Engineer: This site on a RES domain-containing protein from Sphingomonadales mixes hydrophobic side chains with charged residues and exposed loop backbone. A nanobody has to cover the greasy parts without stranding polar groups away from water.

The target sequence is: MIVWRLVKAGEHALDGAGALRFGGRYCSPGHRIVHFASEAGLAVLVQQRYLAEPAETCETPFDLGWTEIAAMAERVPDGLDRADTIASVDACAGAARSLLLAVRSAVLPEADVILMNADHPAAGTVPPLTVRPFRFAQCLHRPPMLGRYS

The starting nanobody is: EVQLVESGGRLVRTGGSLRLSCAASGFLARIGVMGWFRQAPGKEREVVAAIKTDVPYTWHADFVKGRFTISRDNAKNTVYLQMNSLKPEDTAVYYCAAIKDSFSPDERGEEVYWGQGTQVTVSS

What evidence is there to work from?

Analyst: Every structure and every binding outcome here comes from computational prediction, not measurement. Residues are numbered sequentially along each chain, without an antibody numbering scheme. Each candidate is built on the best design so far, the parent, and compared with it.

Engineer: Would you expect Ser104Tyr, in CDR3, to help the binder engage the target?

Analyst: Yes, it is predicted to help. Serine hydrogen-bonds to target Arg5 and rests against His35. Tyrosine gives up that bond but packs against the target's Arg5, Leu6, His35, Val46 and Gln47, and hydrogen-bonds to the backbone of Leu6 and Ala43. The ring probably fills space that serine cannot reach while still satisfying polar groups. This candidate becomes the parent.

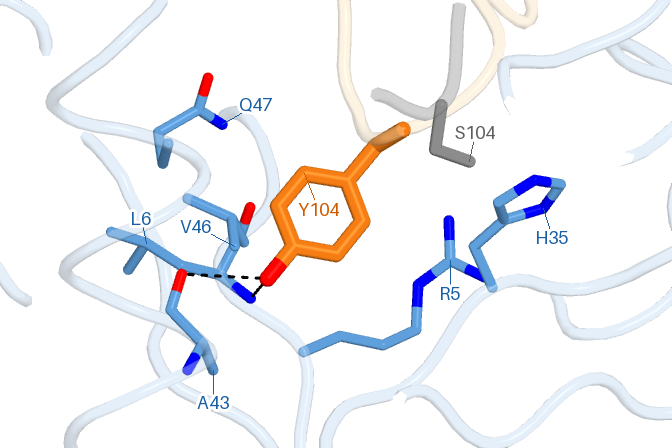
Ser104Tyr, with the old side chain gray, the new one orange, and target Arg5, Leu6, His35, Ala43, Val46 and Gln47 blue. Throughout, dashed lines are the polar contacts of just the one model drawn; a bond that most other predictions lack is treated as absent in the text.

Engineer: Is Glu107Leu, further along CDR3, predicted to improve on the parent?

Analyst: No, it is a predicted step backward. Glutamate only grazes target Arg5, Glu11, Gly18 and Arg21, and leucine just brushes Gly18. Binder Tyr57 gains a hydrogen bond to target Ser28, so the contacts explain little. A hydrophobic side chain may simply suit these charged surroundings poorly. Glu107 stays.

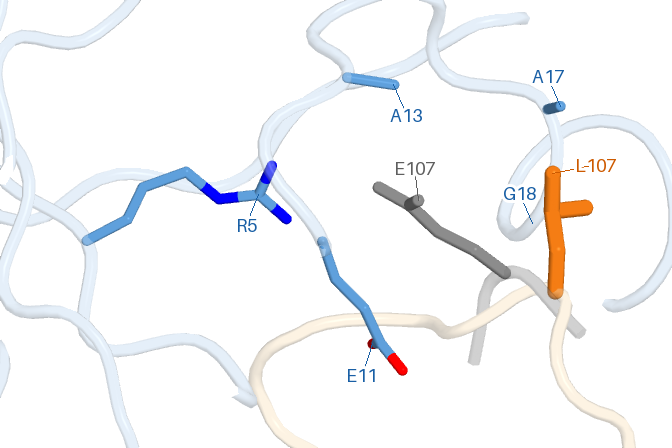
Glu107Leu near target Arg5, Glu11, Ala17 and Gly18.

Engineer: For Tyr57His, in CDR2, what is the direction of any change in binding?

Analyst: Upward: predicted binding improves. Tyrosine lies along a target helix at Ala83, Ile86 and Ala87 and hydrogen-bonds to Asp90. Histidine keeps only Ile86 from that set and hydrogen-bonds to target Ser28. The smaller polar ring may fit better between helix and loop, despite touching less of the helix. The edit carries forward.

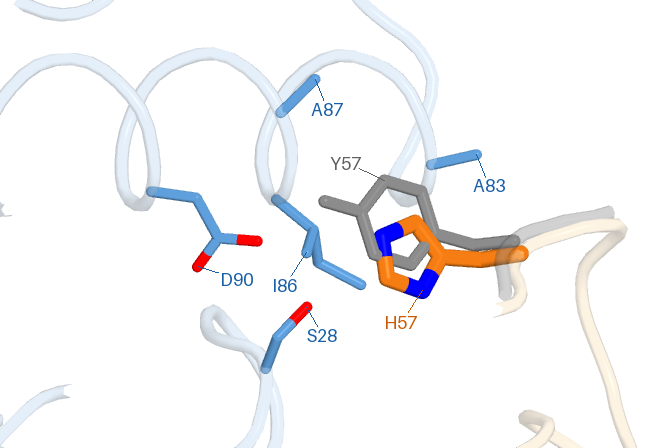
Tyr57His with target Ser28, Ala83, Ile86, Ala87 and Asp90.

Engineer: Quick check on Ser102Thr in CDR3: gain, loss, or wash?

Analyst: A wash, as modelled. Both side chains only skim target Arg25 and Tyr50, so the extra methyl group seems to have little to interact with. The parent is unchanged.

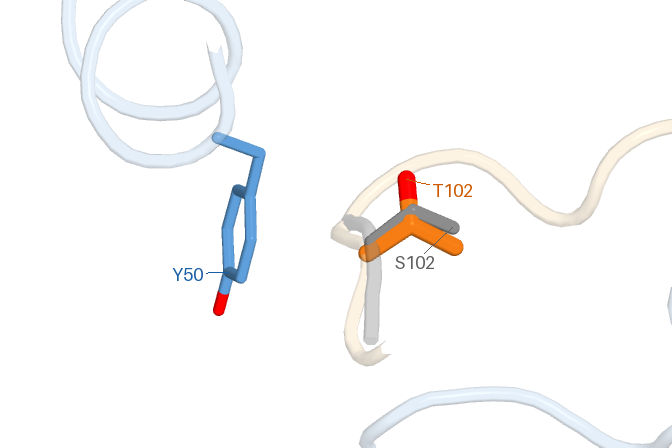
Ser102Thr beside target Tyr50.

Engineer: Is the binder improved by Asp54Trp in CDR2 together with Phe103Ile in CDR3?

Analyst: It appears not; predicted binding worsens sharply. Asp54 forms a salt bridge with target Arg82, whereas tryptophan leans on Arg25. Phe103 nestles among target His35, Val46, Tyr50 and Val113, while isoleucine reaches just Arg25 and Val46. Binder Asp106 gains a salt bridge to target Arg5, apparently too little compensation. Lost charge pairing and lost aromatic packing could both contribute, and neither edit is kept.

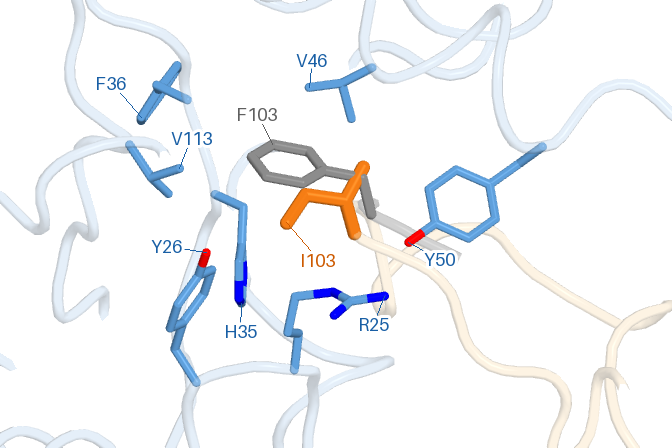
Phe103Ile among target Arg25, His35, Val46, Tyr50 and Val113.

Engineer: Choose one label for Trp59Ile in CDR2: beneficial, detrimental, or neutral.

Analyst: Detrimental, and strongly so in the prediction. Both residues pack against target Ser28 and Pro29, but only tryptophan hydrogen-bonds to the Pro29 backbone. In the binder's framework, Val47 also loses target Pro29, and Trp114 loses target Phe22. The indole's broad face and its NH donor probably help seat the binder on this loop. Trp59 stays.

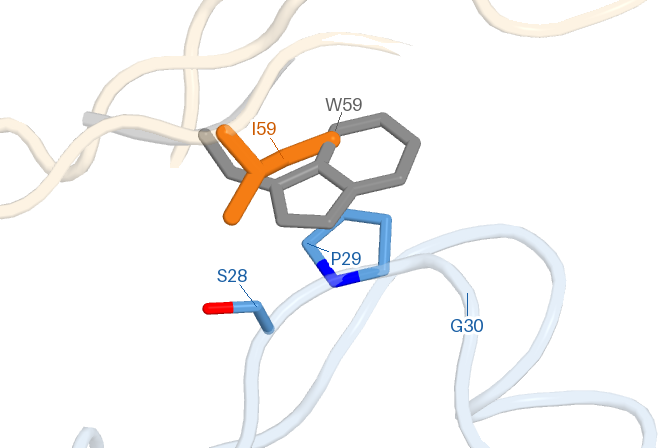
Trp59Ile against target Ser28, Pro29 and Gly30.

Engineer: Would you expect Val55Tyr with Trp59Asp, both in CDR2, to help engagement?

Analyst: No, the pair is expected to hinder it severely. In the parent, Val55 touches target Arg82 and Ala83, and Trp59 covers target Ser28 and Pro29. The candidate cannot be placed reliably on the target, so its contacts are unknown. Swapping an indole for a small charged group is plausibly costly, but the two effects cannot be separated. Both edits are dropped.

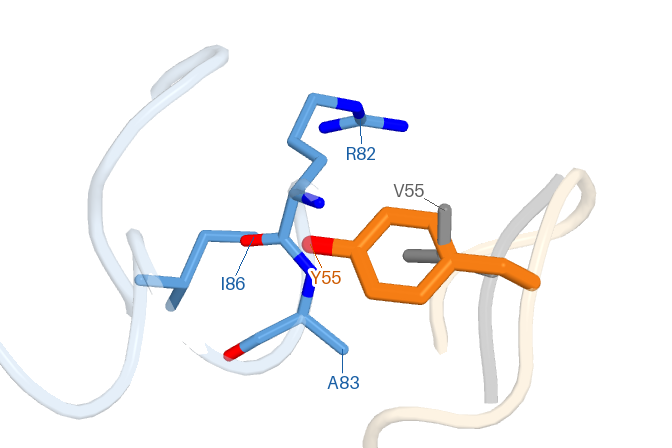
Val55Tyr, with the candidate laid onto the parent's pose, near target Arg82, Ala83 and Ile86.

Engineer: Is Val55Tyr predicted to be an improvement when paired with Val112Met in CDR3?

Analyst: No, the prediction is a step backward. Tyrosine keeps valine's contacts with target Arg82 and Ala83 and adds a hydrogen bond to the Ala83 backbone. Methionine, like valine, touches target Phe22. However, binder Glu110 loses its salt bridge to target Lys8, and binder Trp114 comes off Phe22. The larger side chains may shift the wider interface, so the parent stands.

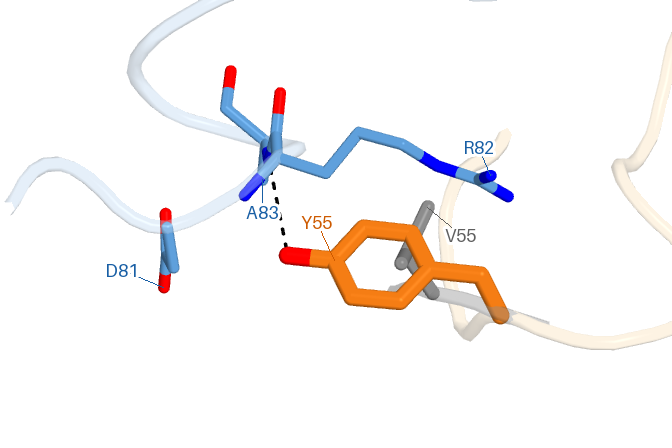
Val55Tyr beside target Asp81, Arg82 and Ala83.

Engineer: Which way, if any, does binding move with Phe103Tyr?

Analyst: Downward: computed binding deteriorates. The ring still meets target Val46, Tyr50 and Val113, and tyrosine adds a hydrogen bond to the Phe36 backbone, but the His35 contact goes. The bond may not repay the cost of taking a hydroxyl out of water and fitting it into a largely hydrophobic pocket. The binder keeps Phe103.

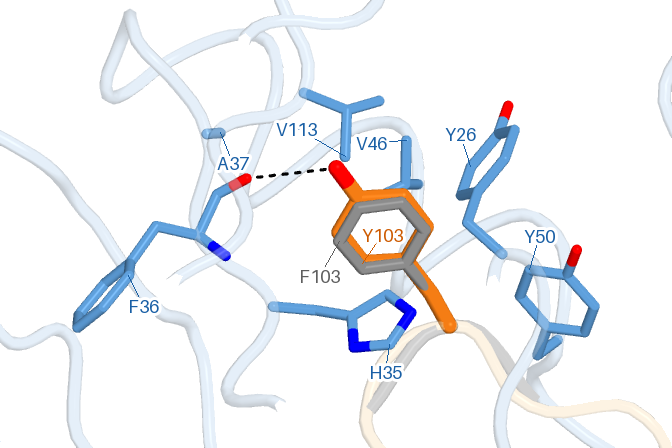
Phe103Tyr among target His35, Phe36, Val46, Tyr50 and Val113.

Engineer: Val55Trp in CDR2: gain, loss, or wash?

Analyst: A large predicted loss. Tryptophan retains target Arg82 and Ala83 and also reaches Ile86. Meanwhile binder Lys52 loses its hydrogen bond to the target's Cys27 backbone, and binder Trp114 loses target Phe22. Bulk here seems to buy local contact at the expense of fit elsewhere. Val55 stays.

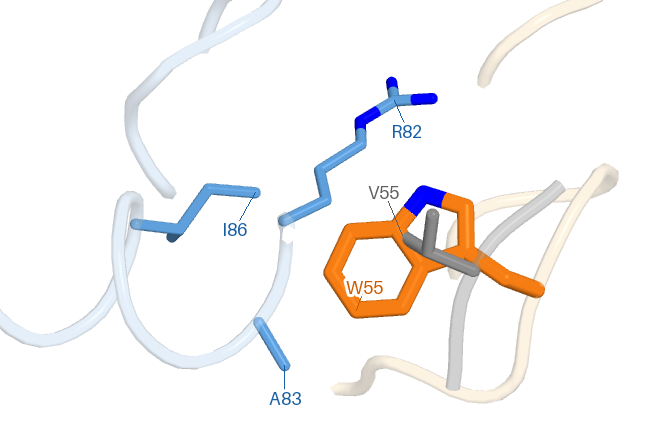
Val55Trp against target Arg82, Ala83 and Ile86.

Engineer: Is the binder improved by combining Trp59Tyr and Phe103Tyr?

Analyst: It appears not; modelled binding worsens. Tyr59 still covers target Ser28 and Pro29 but lacks tryptophan's backbone hydrogen bond. Tyr103 keeps phenylalanine's packing partners and bonds to the target's Phe36 backbone. Since Phe103Tyr is unfavorable alone, the share due to Trp59Tyr is unclear. Neither carries forward.

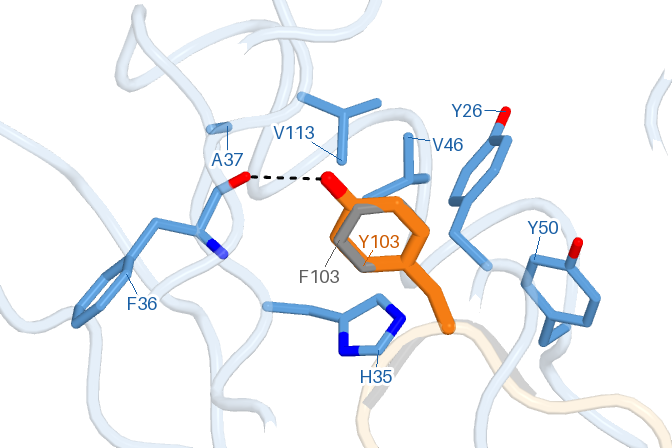
Phe103Tyr with target Tyr26, His35, Phe36, Val46, Tyr50 and Val113.

Engineer: Is Asp54Tyr beneficial, detrimental, or neutral?

Analyst: Detrimental, by a wide predicted margin. The salt bridge to target Arg82 disappears, and tyrosine settles against Arg25, as tryptophan does. Binder Ala50 also loses target Pro29, and binder Val55 loses target Ala83. This single edit suggests that a small acid facing Arg82 is worth more than a ring against Arg25. Asp54 stays.

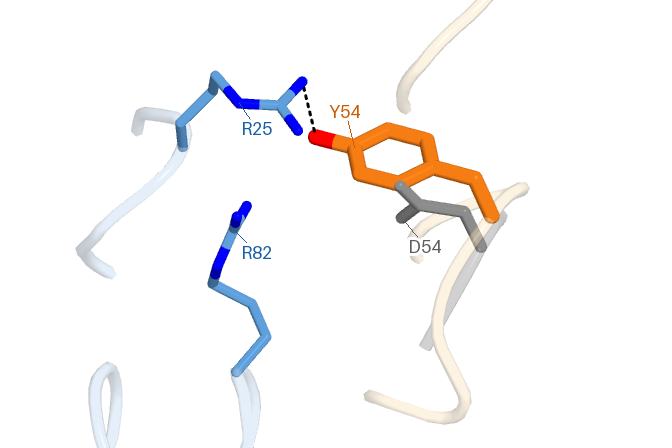
Asp54Tyr with target Arg25 and Arg82.

Engineer: Would you expect Phe103Lys plus Val112Met to help the binder?

Analyst: No, they are predicted to hinder it greatly. Lysine touches target Val46, Gln47 and Tyr50 but gives up His35 and Val113, while methionine preserves the Phe22 contact. Salt bridges from binder Arg108 to target Glu11 and from binder Glu111 to target Lys8 also vanish. A charge in the hydrophobic pocket is a likely burden, though it is not tested alone. The parent remains.

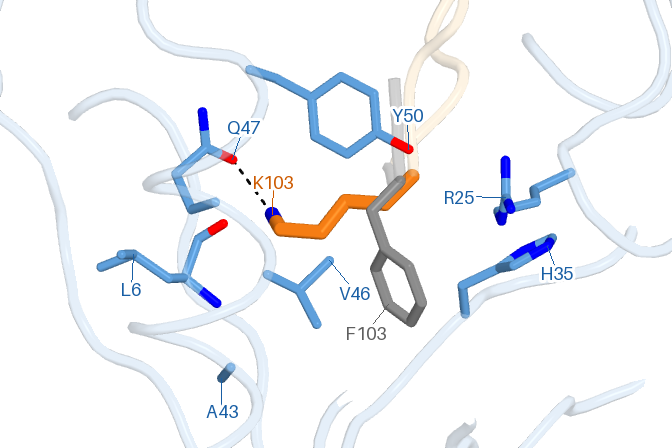
Phe103Lys near target His35, Val46, Gln47 and Tyr50.

Engineer: Is Val33Ile in CDR1, with Lys52Tyr in CDR2, predicted to improve on the parent?

Analyst: Yes, a predicted improvement. Val33 has no consistent target contact, whereas isoleucine reaches target Gly23. Tyrosine preserves lysine's hydrogen bonds to the target backbone at Gly24 and Cys27, adds packing against Ile86, and removes a positive charge from beside Arg82. Binder Pro56 now meets target Ala83, and binder Phe103 adds target Tyr26 and Phe36. Closer packing and less repulsion may both help, but the credit belongs to the pair. Both enter the parent.

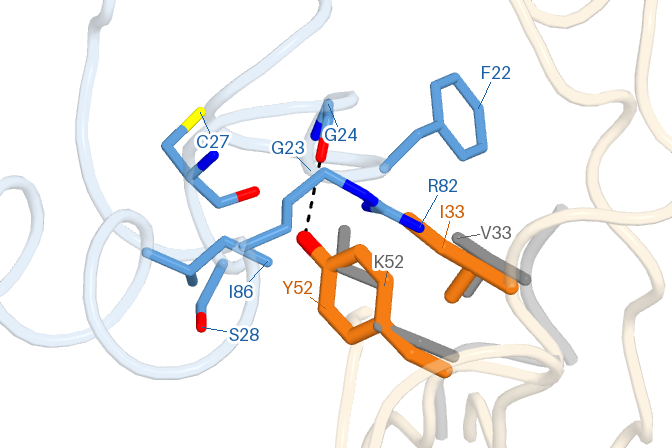
Lys52Tyr and Val33Ile with target Gly23, Gly24, Cys27, Arg82 and Ile86.

Engineer: For Tyr52Ala with Arg108Asn in CDR3, give the direction of any change.

Analyst: Downward: predicted binding weakens. Alanine loses the bonds to target Gly24 and Cys27 and the Ile86 packing, and scarcely reaches Arg82. Asparagine replaces arginine's salt bridge to target Glu11 with a hydrogen bond. Either shortened side chain could account for the decline, and both edits are dropped.

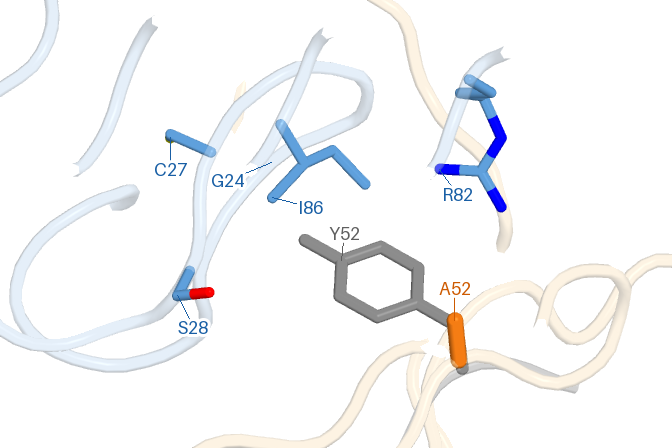
Tyr52Ala near target Gly24, Cys27, Arg82 and Ile86.

Engineer: Quick check on Phe103Asn: gain, loss, or wash?

Analyst: A loss, as computed. Asparagine keeps target His35 and Val46 but leaves Tyr26, Phe36, Tyr50 and Val113. Next door, binder Tyr104 loses its hydrogen bonds to the target's Leu6 and Ala43 backbone. The phenyl ring probably both fills the pocket and positions its neighbor. Phe103 stays.

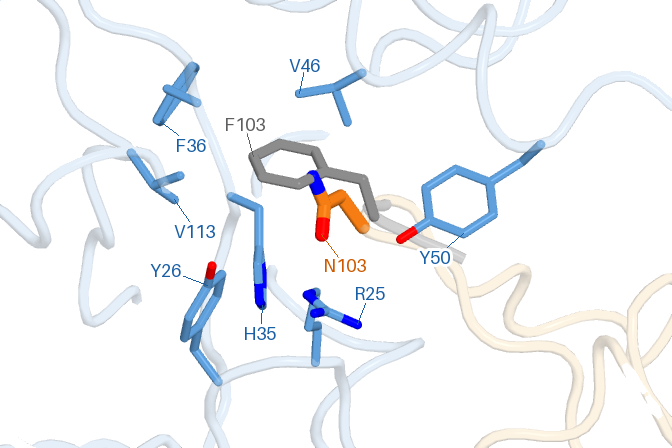
Phe103Asn among target Tyr26, His35, Phe36, Val46, Tyr50 and Val113.

Engineer: Is the binder improved by Asp101Val and Tyr104Met, both in CDR3?

Analyst: It appears not; predicted binding worsens. Aspartate forms a salt bridge with target Arg25 and touches Tyr50, while valine merely rests against Arg25. Methionine keeps target Arg5 and Leu6 but loses Val46, Gln47 and tyrosine's backbone hydrogen bonds. Binder Glu107 also loses its salt bridge to target Arg5. Both edits remove polar anchors, so either may be responsible, and neither is kept.

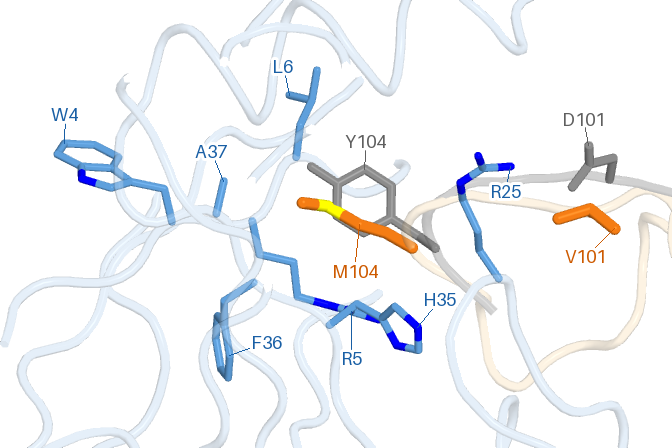
Tyr104Met and Asp101Val with target Arg5, Leu6, Arg25 and His35.

Engineer: Which design comes out best overall?

Analyst: The one carrying Val33Ile, Lys52Tyr, Tyr57His and Ser104Tyr. It is predicted to bind far better than the start, and its interface is modelled with confidence.

Its sequence is: EVQLVESGGRLVRTGGSLRLSCAASGFLARIGIMGWFRQAPGKEREVVAAIYTDVPHTWHADFVKGRFTISRDNAKNTVYLQMNSLKPEDTAVYYCAAIKDSFYPDERGEEVYWGQGTQVTVSS

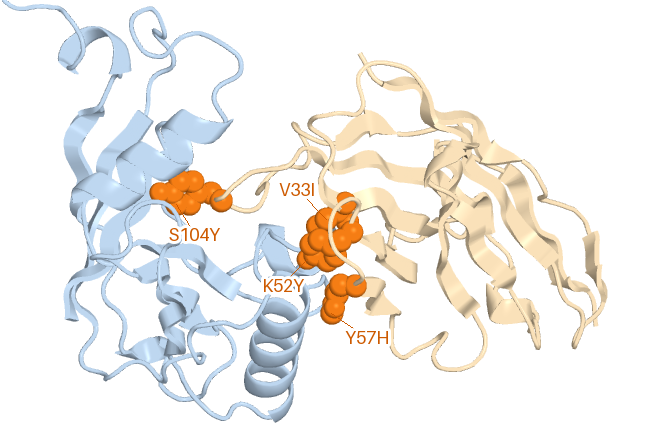
The whole final complex, with the target pale blue, the binder pale orange, and side chains that differ from the start as orange spheres.

Engineer: What does this target want from a binder?

Analyst: In CDR3, the predictions favor adjacent aromatics with different jobs. Binder Phe103 puts a plain hydrophobic ring among target Tyr26, His35, Phe36, Val46, Tyr50 and Val113. Binder Tyr104 combines packing with hydrogen bonds to the target backbone at Leu6 and Ala43. Around them, binder Asp101, Glu107, Arg108 and Glu111 pair with target Arg25, Arg5, Glu11 and Lys8 respectively, although only Glu107 is tested alone.

In CDR2, they favor an acid at 54 facing target Arg82, a compact residue at 55, histidine at 57 bonding to target Ser28, and tryptophan at 59 over target Pro29. Tyrosine at 52 and isoleucine at CDR1 position 33 are favored together, against the target loop from Gly23 to Cys27. Binder Phe37, Ile99, Val112 and Trp114 surround target Phe22.

The predictions disfavor large rings at binder positions 54 and 55, leucine at 107, giving up the indole at 59, and smaller or more polar residues at 103. They also argue against accepting a new local contact when it costs established ones elsewhere.